Substitutions in a minibinder against an RNA polymerase sigma-70 region 2 domain-containing protein

The target is the RNA polymerase sigma-70 region 2 domain-containing protein of Niastella vici.

Target sequence: MDLTDEIYMKEVQNGRLEAMAVLFDRYQVRMYNYFFKLSFDASQSEDLTQQLFIRALHYRNSFRPEQGHVKTWLYRMAVNLHIDHMKRQAKYRMTVMPLDDVHGEVVEMTTSNFTEAVGFVTHHFGNNLD

Starting minibinder sequence: MLDFRDFRFEGLSPEMREALGDDLEEVVRRAEAFPGVDREEIVEVLLRFLERIKNAEDPEKRAIYLLKLKIFLWRLKRLFRRAA

The predicted pose of the binder on its target:
């Protein structure tokens, strides 16, 4: 039986933190697509999706059911995460004025890059479990 | 070589087994389909996550490890989908 998002979020707030995994399964594609439409960068969009759900777990007690649905709360958090990311990039640019930003490298997934991408992701998570 | 066909998620709660579902087996199977992919390294990282989840000091750390594991599996599944 599929319970509502609000029931799972209430479980998270009550200490059943594993229930956030259900919300991740329900929203991961939608959140990825949201971030991808803003940047057109697959790797960044995957990273922001990860940050979103870690942040949602951390700030779980900020959800108020009288203020709306879990979906709305997650999208609001995604908007704020995107804004924070843009502020970090703007702050970095003000500190450093590199011409390389206009020639920034775009990494697209190709057949020859596939095994490298899998290896990079695997090494990243293996080296950053904590 | 580790064989995930015999892996039974020992030491995981039923809630954790439900959260992980078939994703562990799916990722391992797909890694076998791609000879350039280091399947053994993937399995080792999966087992290290599972050990961290089993031995987590507090519920928040356990949930963070679970989410990171799910995200790792999700990123691999996306890469495998693009290659297919």
């Amino acid at each position: 039986m599929d319970l509502t998002d609000e029931i799972y979020m209430k479980e998270v707030q009550n200490g059943r933190l594993e229930a956030m995994a259900v919300l991740f399964d329900r929203y991961q594609v939608r959140m990825y697509n949201y971030f991808f439409k803003l940047s057109f960068d697959a790797s960044q969009s995957e990273d922001l999706t990860q940050q979103l759900f870690i942040r949602a777990l951390h700030y779980r007690n900020s959800f108020r059911p009288e203020q709306g649905h879990v979906k709305t709360w997650l999208y609001r958090m995604a908007v704020n995460l995107h804004i924070d990311h843009m502020k970090r990039q703007a702050k970095y640019r003000m500190t450093v004025m590199p011409l390389d930003d206009v020639h920034g490298e775009v990494v697209e997934m190709t057949t020859s890059n596939f095994t490298e991408a899998v290896g990079f992701v695997t090494h990243h998570f293996g080296n950053n479990l904590d | 070589m580790l064989d995930f066909r015999d892996f039974r998620f020992e030491g995981l709660s039923p809630e954790m087994r439900e959260a992980l579902g078939d994703d562990l087996e799916e990722v391992v199977r797909r890694a076998e389909a791609f000879p350039g992919v280091d399947r053994e390294e993937i399995v080792e990282v999966l087992l290290r996550f599972l050990e961290r989840i089993k031995n987590a000091e507090d519920p928040e750390k356990r949930a963070i490890y679970l989410l990171k594991l799910k995200i790792f599996l999700w990123r691999l599944k996306r890469l495998f989908r693009r290659a297919a």

Every structure and effect described here comes from prediction, and no binding was measured.

Round 1 makes two substitutions in the binder's third helix, L to F at position 67 and K to Q at position 68. L67 nestles among the target's M20, F24, F53, I54 and L57, while K68 hydrogen-bonds to the backbone of target L129. The pair is computed to be unfavorable. No reliable binding mode emerges; the ring may fit the hydrophobic patch poorly, but the substitutions are not separated here.

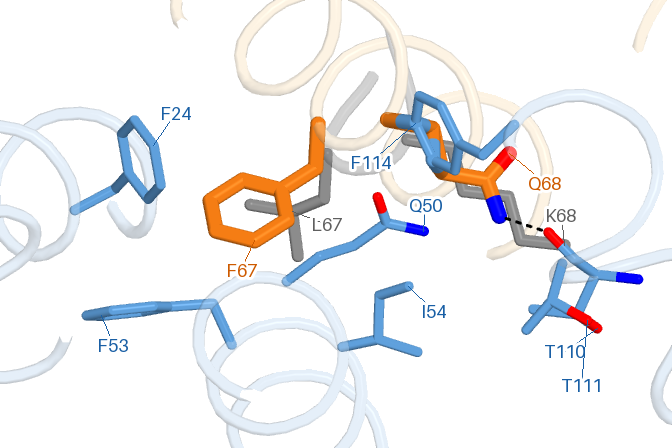
L to F at 67 and K to Q at 68 near target F24, Q50, F53 and I54, with old side chains gray, new ones orange and target residues blue. Here and below, any dashes link polar atoms that lie close in one sampled model; the discussion ignores those that don't recur across predictions.

Round 2 tries F to K at position 72, in the same helix, where the ring rests against target V121, T122 and F125. Predicted affinity is essentially unchanged. The binder shifts, and its lysine contacts target H124 and F125, hydrogen-bonding to the histidine. This rearrangement may offset the lost ring.

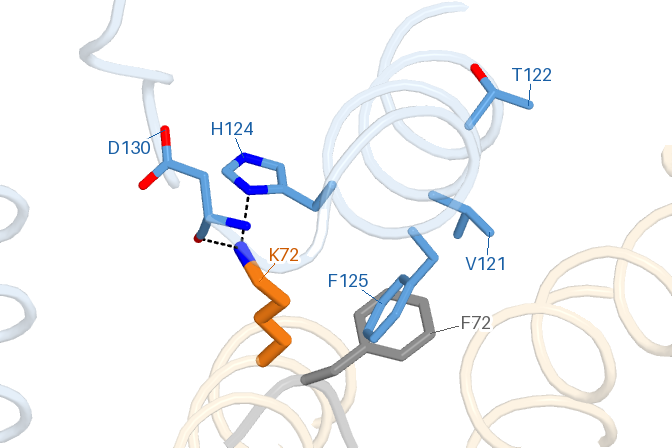
F to K at 72, with target V121, T122, H124 and F125.

Round 3 combines F to N at position 72 with R to E at position 75. Next to F72's hydrophobic contacts, the binder's R75 lies along target V121 and F125 and forms a salt bridge with E46. The modelled interaction gets weaker, and the binder's placement becomes uncertain. Putting an acid beside target E46 is a plausible cause, though asparagine may contribute.

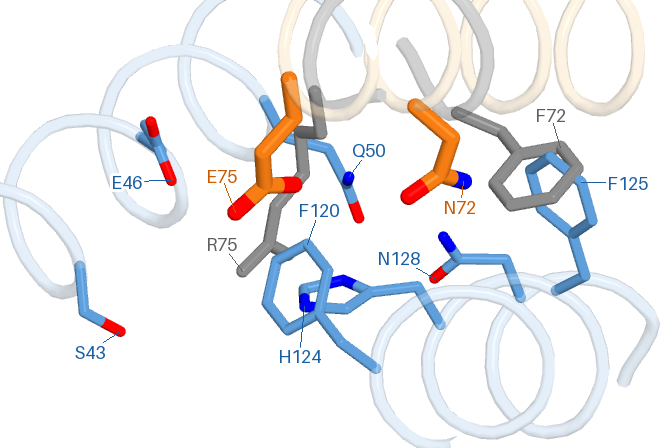
R to E at 75 and F to N at 72, with target E46, Q50, H124 and F125.

Round 4 tests F to M at position 72, again replacing the ring that meets target V121, T122 and F125. The effect is computed to be neutral. The binder shifts and methionine finds no lasting contact. With lysine also tolerated, the ring appears dispensable for predicted affinity, although it may help set the binder's position.

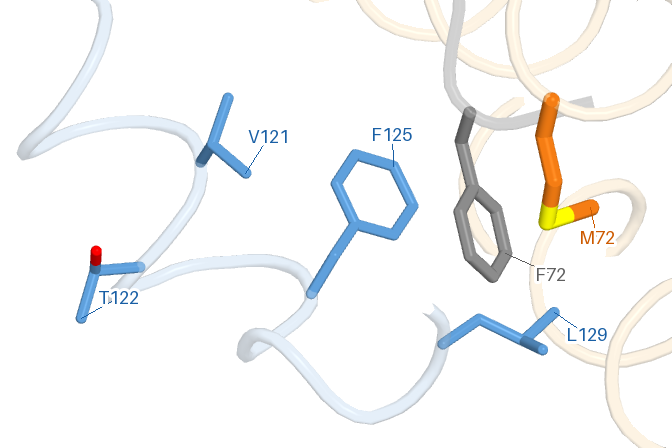
F to M at 72, with target V121, T122, F125 and L129.

Round 5 pairs A to S at position 63 with L to E at position 76, both in the third helix. A63 sits against target L17 and L57, and L76 just grazes V118, V121 and T122. This variant is expected to be a much weaker binder, and it has no dependable placement. Both substitutions bring polar groups to largely nonpolar surfaces, where shedding water is probably costly.

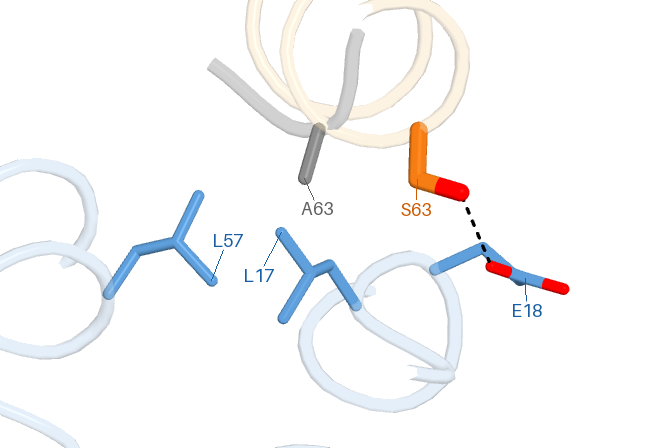
A to S at 63, with target L17, E18 and L57.

Round 6 moves to the first helix, with A to T at position 19 and D to Q at position 23. A19 brushes target A21, and D23 has no persistent contact. Together they are expected to enhance affinity, and the variant becomes the incumbent. Both new residues lightly touch target D25, and the binder's L12, M16 and V45 gain contacts with target E18, V22 and T122, respectively. Removing a negative charge near D25 may help, but neither substitution is tested alone.

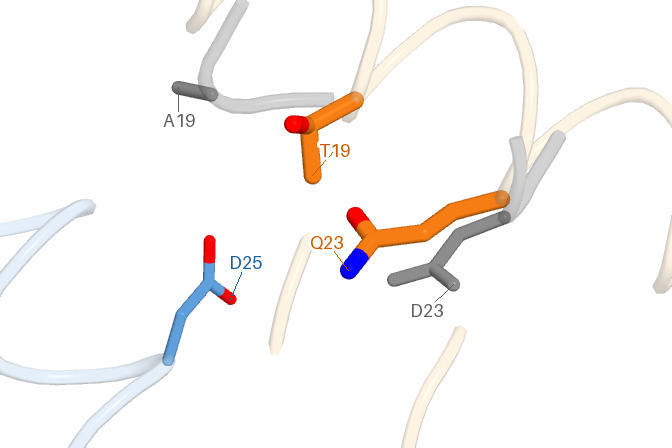
A to T at 19 and D to Q at 23 near target D25, with the old binder superimposed on the new pose.

Round 7 makes K to R at position 68, where the incumbent's lysine hydrogen-bonds to the backbone of target N128. The modelled interaction holds steady, so lysine stays. Arginine reaches the backbone of both N128 and L129, apparently filling much the same role, while the binder's R82 loses a salt bridge with target E46.

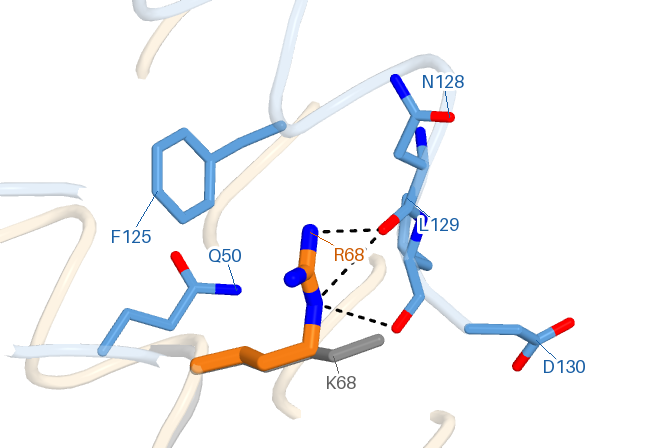
K to R at 68, with target Q50, N128, L129 and D130.

Round 8 tries W to F at position 74, in the third helix. The tryptophan spans target F24, Q28, Y32, E46 and T49 and hydrogen-bonds to Q28. The substitution is computed to be favorable and joins the incumbent. Phenylalanine keeps contact with Q28 and Y32 but gives up the hydrogen bond. The smaller ring might seat more easily, though the contacts alone do not explain the gain.

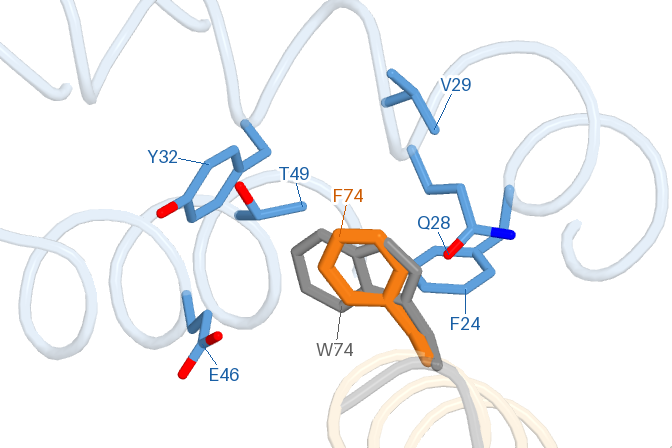
W to F at 74, with target F24, Q28, Y32, E46 and T49.

Round 9 introduces R to Y at position 52, in the second helix, and R to F at position 75. R52 lies against target L129 and pairs with D130, while R75 pairs with E46. The combination is expected to reduce affinity sharply. The binder shifts, with Y52 against target F125 and L129, and F75 against E46 and A117. Both salt bridges vanish, and aromatic contact seemingly cannot replace them.

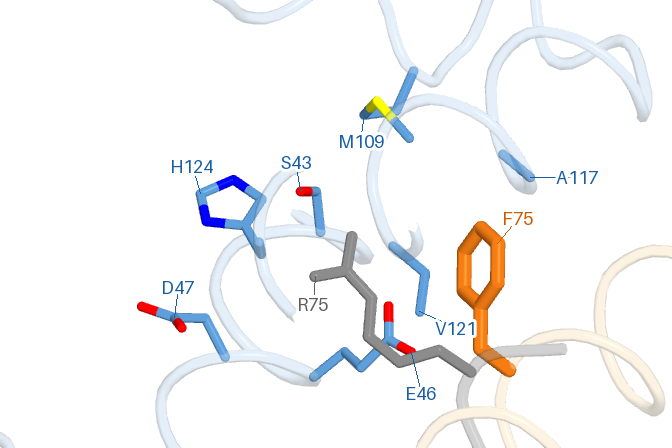
R to F at 75, with target E46, D47, A117 and V121.

Round 10 brings R to I at position 75 and R to W at position 78. Both of these third-helix arginines form salt bridges with target E46, and R78 also hydrogen-bonds to Y32. The modelled interaction gets far weaker, with no trustworthy arrangement of the complex. Hydrophobic side chains probably leave the E46 carboxylate without the countercharge it needs.

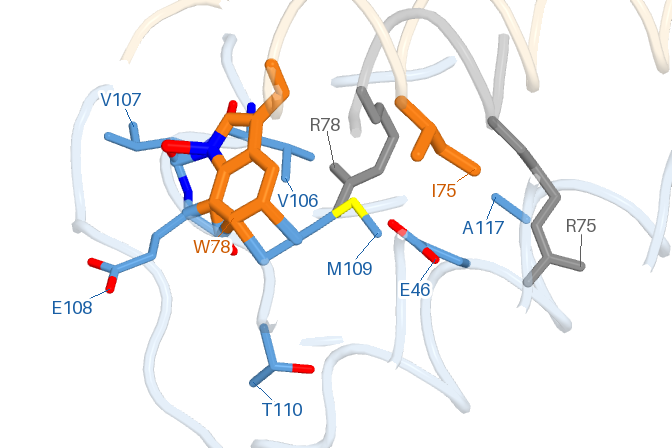
R to I at 75 and R to W at 78, with target E46, E108, M109 and A117.

Round 11 is I to L at position 42, a second-helix residue touching target T122. No appreciable change in affinity is expected, and isoleucine remains. Leucine makes the same contact, suggesting that either branching pattern fits.

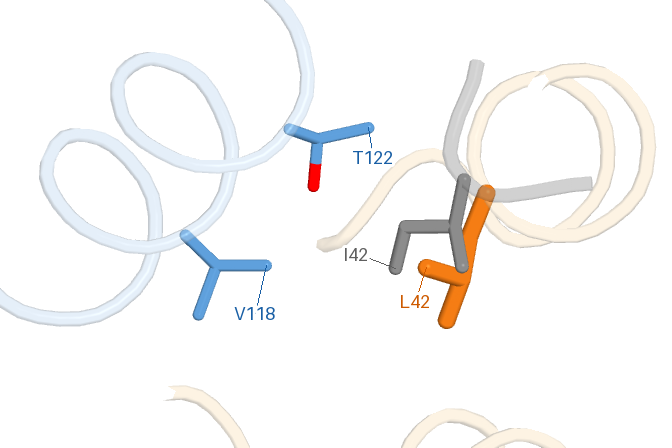
I to L at 42, with target V118 and T122.

Round 12 tests K to Q at position 68 by itself. The lysine here hydrogen-bonds to the backbone of target L129. The substitution is computed to make little difference and is not kept. Glutamine only skims target Q50, so the backbone bond looks optional. This points toward F67 as the trouble in round 1, although the background has since changed.

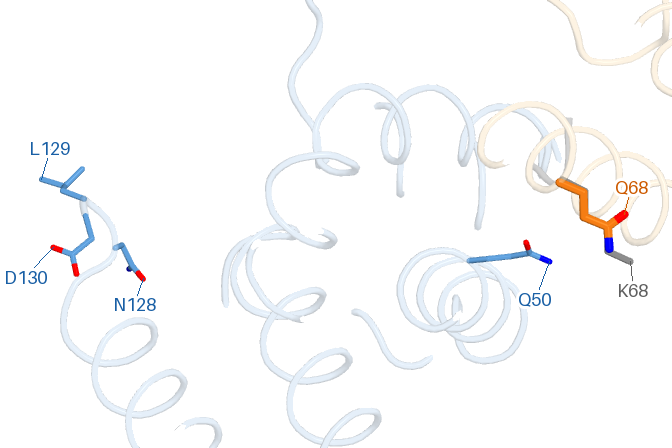
K to Q at 68, with target Q50, N128, L129 and D130.

Round 13 isolates R to E at position 75, replacing the arginine that bridges to target E46 and lies along V121 and F125. The result is expected to be a much weaker binder. Glutamate still touches E46 and F125, but now sets one negative charge beside another. Attraction likely turns into repulsion, consistent with the poorer predictions for every variant lacking R75.

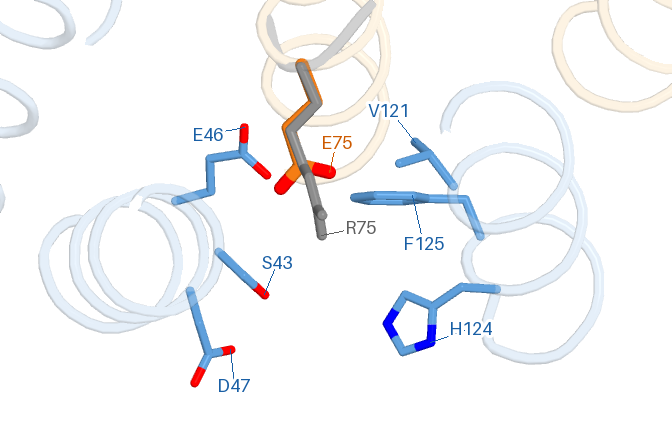
R to E at 75, with target E46, D47, V121 and F125.

Round 14 combines L to I at position 66 and R to M at position 78, both in the third helix. L66 contacts target E18 and A21, while R78 bonds to Y32 and E46. These substitutions are computed to be unfavorable. Isoleucine scarcely reaches its neighbors, and methionine stays against Y32 and E46 without the polar bonds. Either loss could be responsible, and a regained bridge from binder R82 to E46 does not appear to compensate.

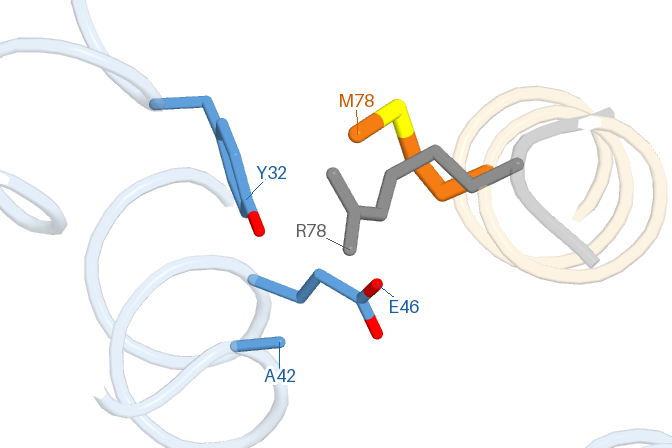
R to M at 78, with target Y32, A42 and E46.

Round 15 makes K to R at position 77, a third-helix site with no stable target contact. The modelled interaction gets stronger, and this design becomes the incumbent. Arginine hydrogen-bonds to target Q28, the residue that lost its bond to binder W74 in round 8. The guanidinium group's reach may account for the gain, although nearby hydrophobic contacts also rearrange.

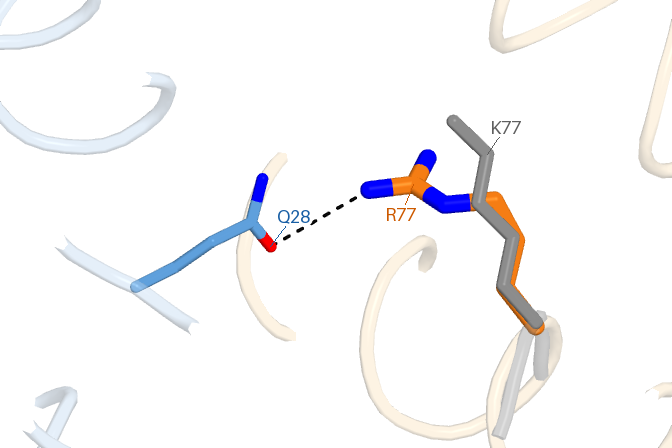
K to R at 77, with target Q28.

Round 16 pairs E to D at position 41, in the second helix, with R to E at position 82, near the binder's C-terminus. E41 touches target T122, and R82 rests against E108. The pair is expected to reduce affinity. D41 retains its contact, whereas E82 leaves E108 and only brushes target M109. Charge reversal near an acidic residue is the likelier cause, but it is not isolated.

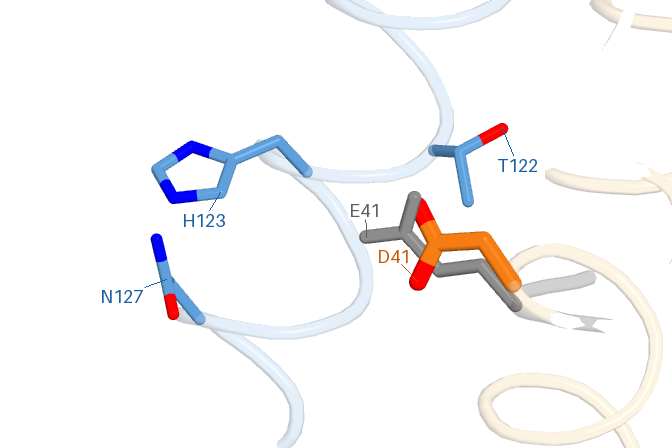
E to D at 41, with target T122, H123 and N127.

Round 17 tries I to G at position 71 and L to R at position 79, both in the third helix. I71 contacts target F24, T49 and Q50, and L79 covers F114, A117, V118 and V121. The variant is expected to be a stronger binder, and both substitutions enter the incumbent. R79 keeps the hydrophobic contacts and adds a salt bridge to target E46. Glycine hardly reaches F24 and Q50, while binder L67 gains contact with target A21 and I54. The added bridge or the freed space could help; their contributions cannot be separated.

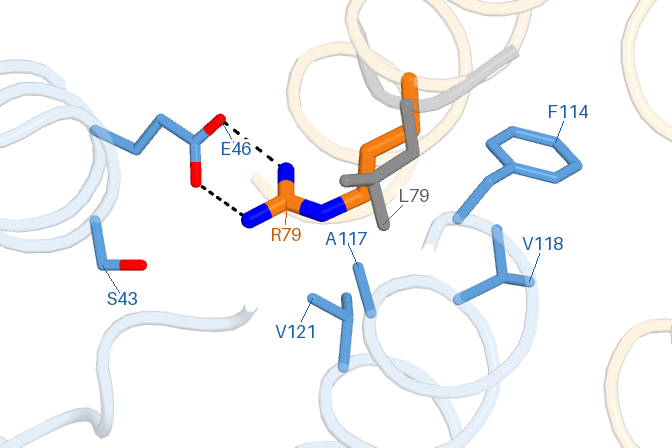
L to R at 79, with target E46, F114, A117, V118 and V121.

Round 18 is L to F at position 12, in a binder loop that touches target E18. The modelled interaction stays about level, so leucine is retained. Phenylalanine meets the same glutamate, which presumably offers little extra to a larger hydrophobic group.

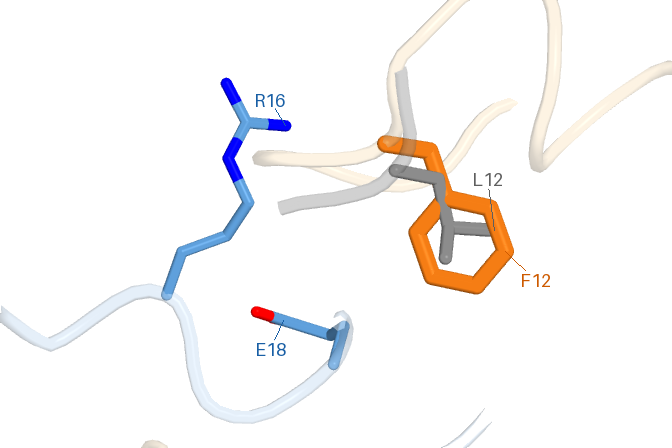
L to F at 12, with target R16 and E18.

Round 19 tests M to V at position 16, where the first helix contacts target V22. Expected affinity is about the same, and the incumbent stands. Valine touches target E18 instead. Binder S13 and E15 gain hydrogen bonds while the second helix loses contact with target T122 and G126, changes that may cancel.

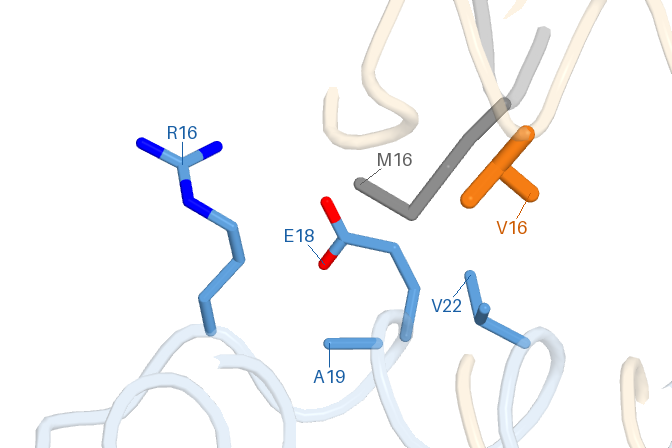
M to V at 16, with target R16, E18, A19 and V22.

The best design is the incumbent from round 17, carrying T19, Q23, G71, F74, R77 and R79. It is expected to be a much stronger binder than the starting design, and its interface is predicted with confidence.

Final minibinder sequence: MLDFRDFRFEGLSPEMRETLGDQLEEVVRRAEAFPGVDREEIVEVLLRFLERIKNAEDPEKRAIYLLKLKGFLFRLRRRFRRAA

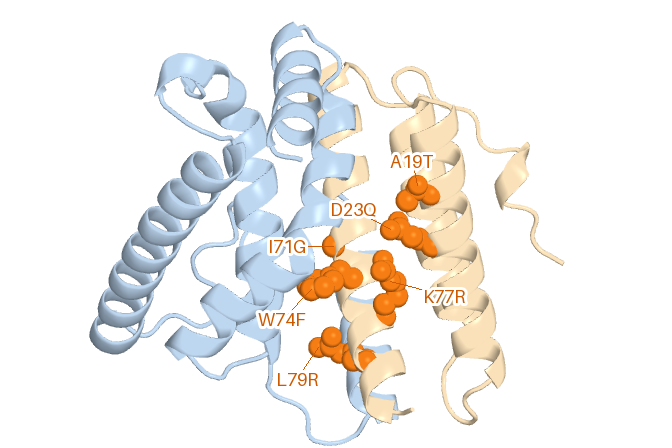
The whole final complex, with the target pale blue, the binder pale orange and side chains that differ from the start as orange spheres.

The predictions favor a binder whose third helix surrounds target E46 with positive charge. The binder's R75, R78 and R79 all bridge to it in the final model, with R75 the best supported by an isolated substitution. The long stem of R79 also covers the nonpolar surface around target F114 and V118. Binder R52, R62 and K70 pair with target D130, E18 and D25, respectively, though none is tested alone.

Hydrophobic contact appears to depend on fit. The predictions favor keeping the binder's small A63 against target L17 and L57, and L67 in the patch around F24, F53 and I54. Phenylalanine is preferred to tryptophan at binder position 74, facing target Q28 and Y32. Binder V45, F49 and F72 cover target F125, although position 72 tolerates lysine or methionine, and positions 12, 16, 42 and 68 also allow some variation.

At the edges, the predictions favor arginine at binder position 77, although its bond to target Q28 is absent from the final model, and the neutral pair T19 and Q23 near target D25. Above all, they argue against an acid at binder position 75. On the less certain evidence of paired substitutions, they also disfavor hydrophobic replacements for the salt-bridging arginines, a ring at 67, an acid at 82, and polar groups at 63 and 76.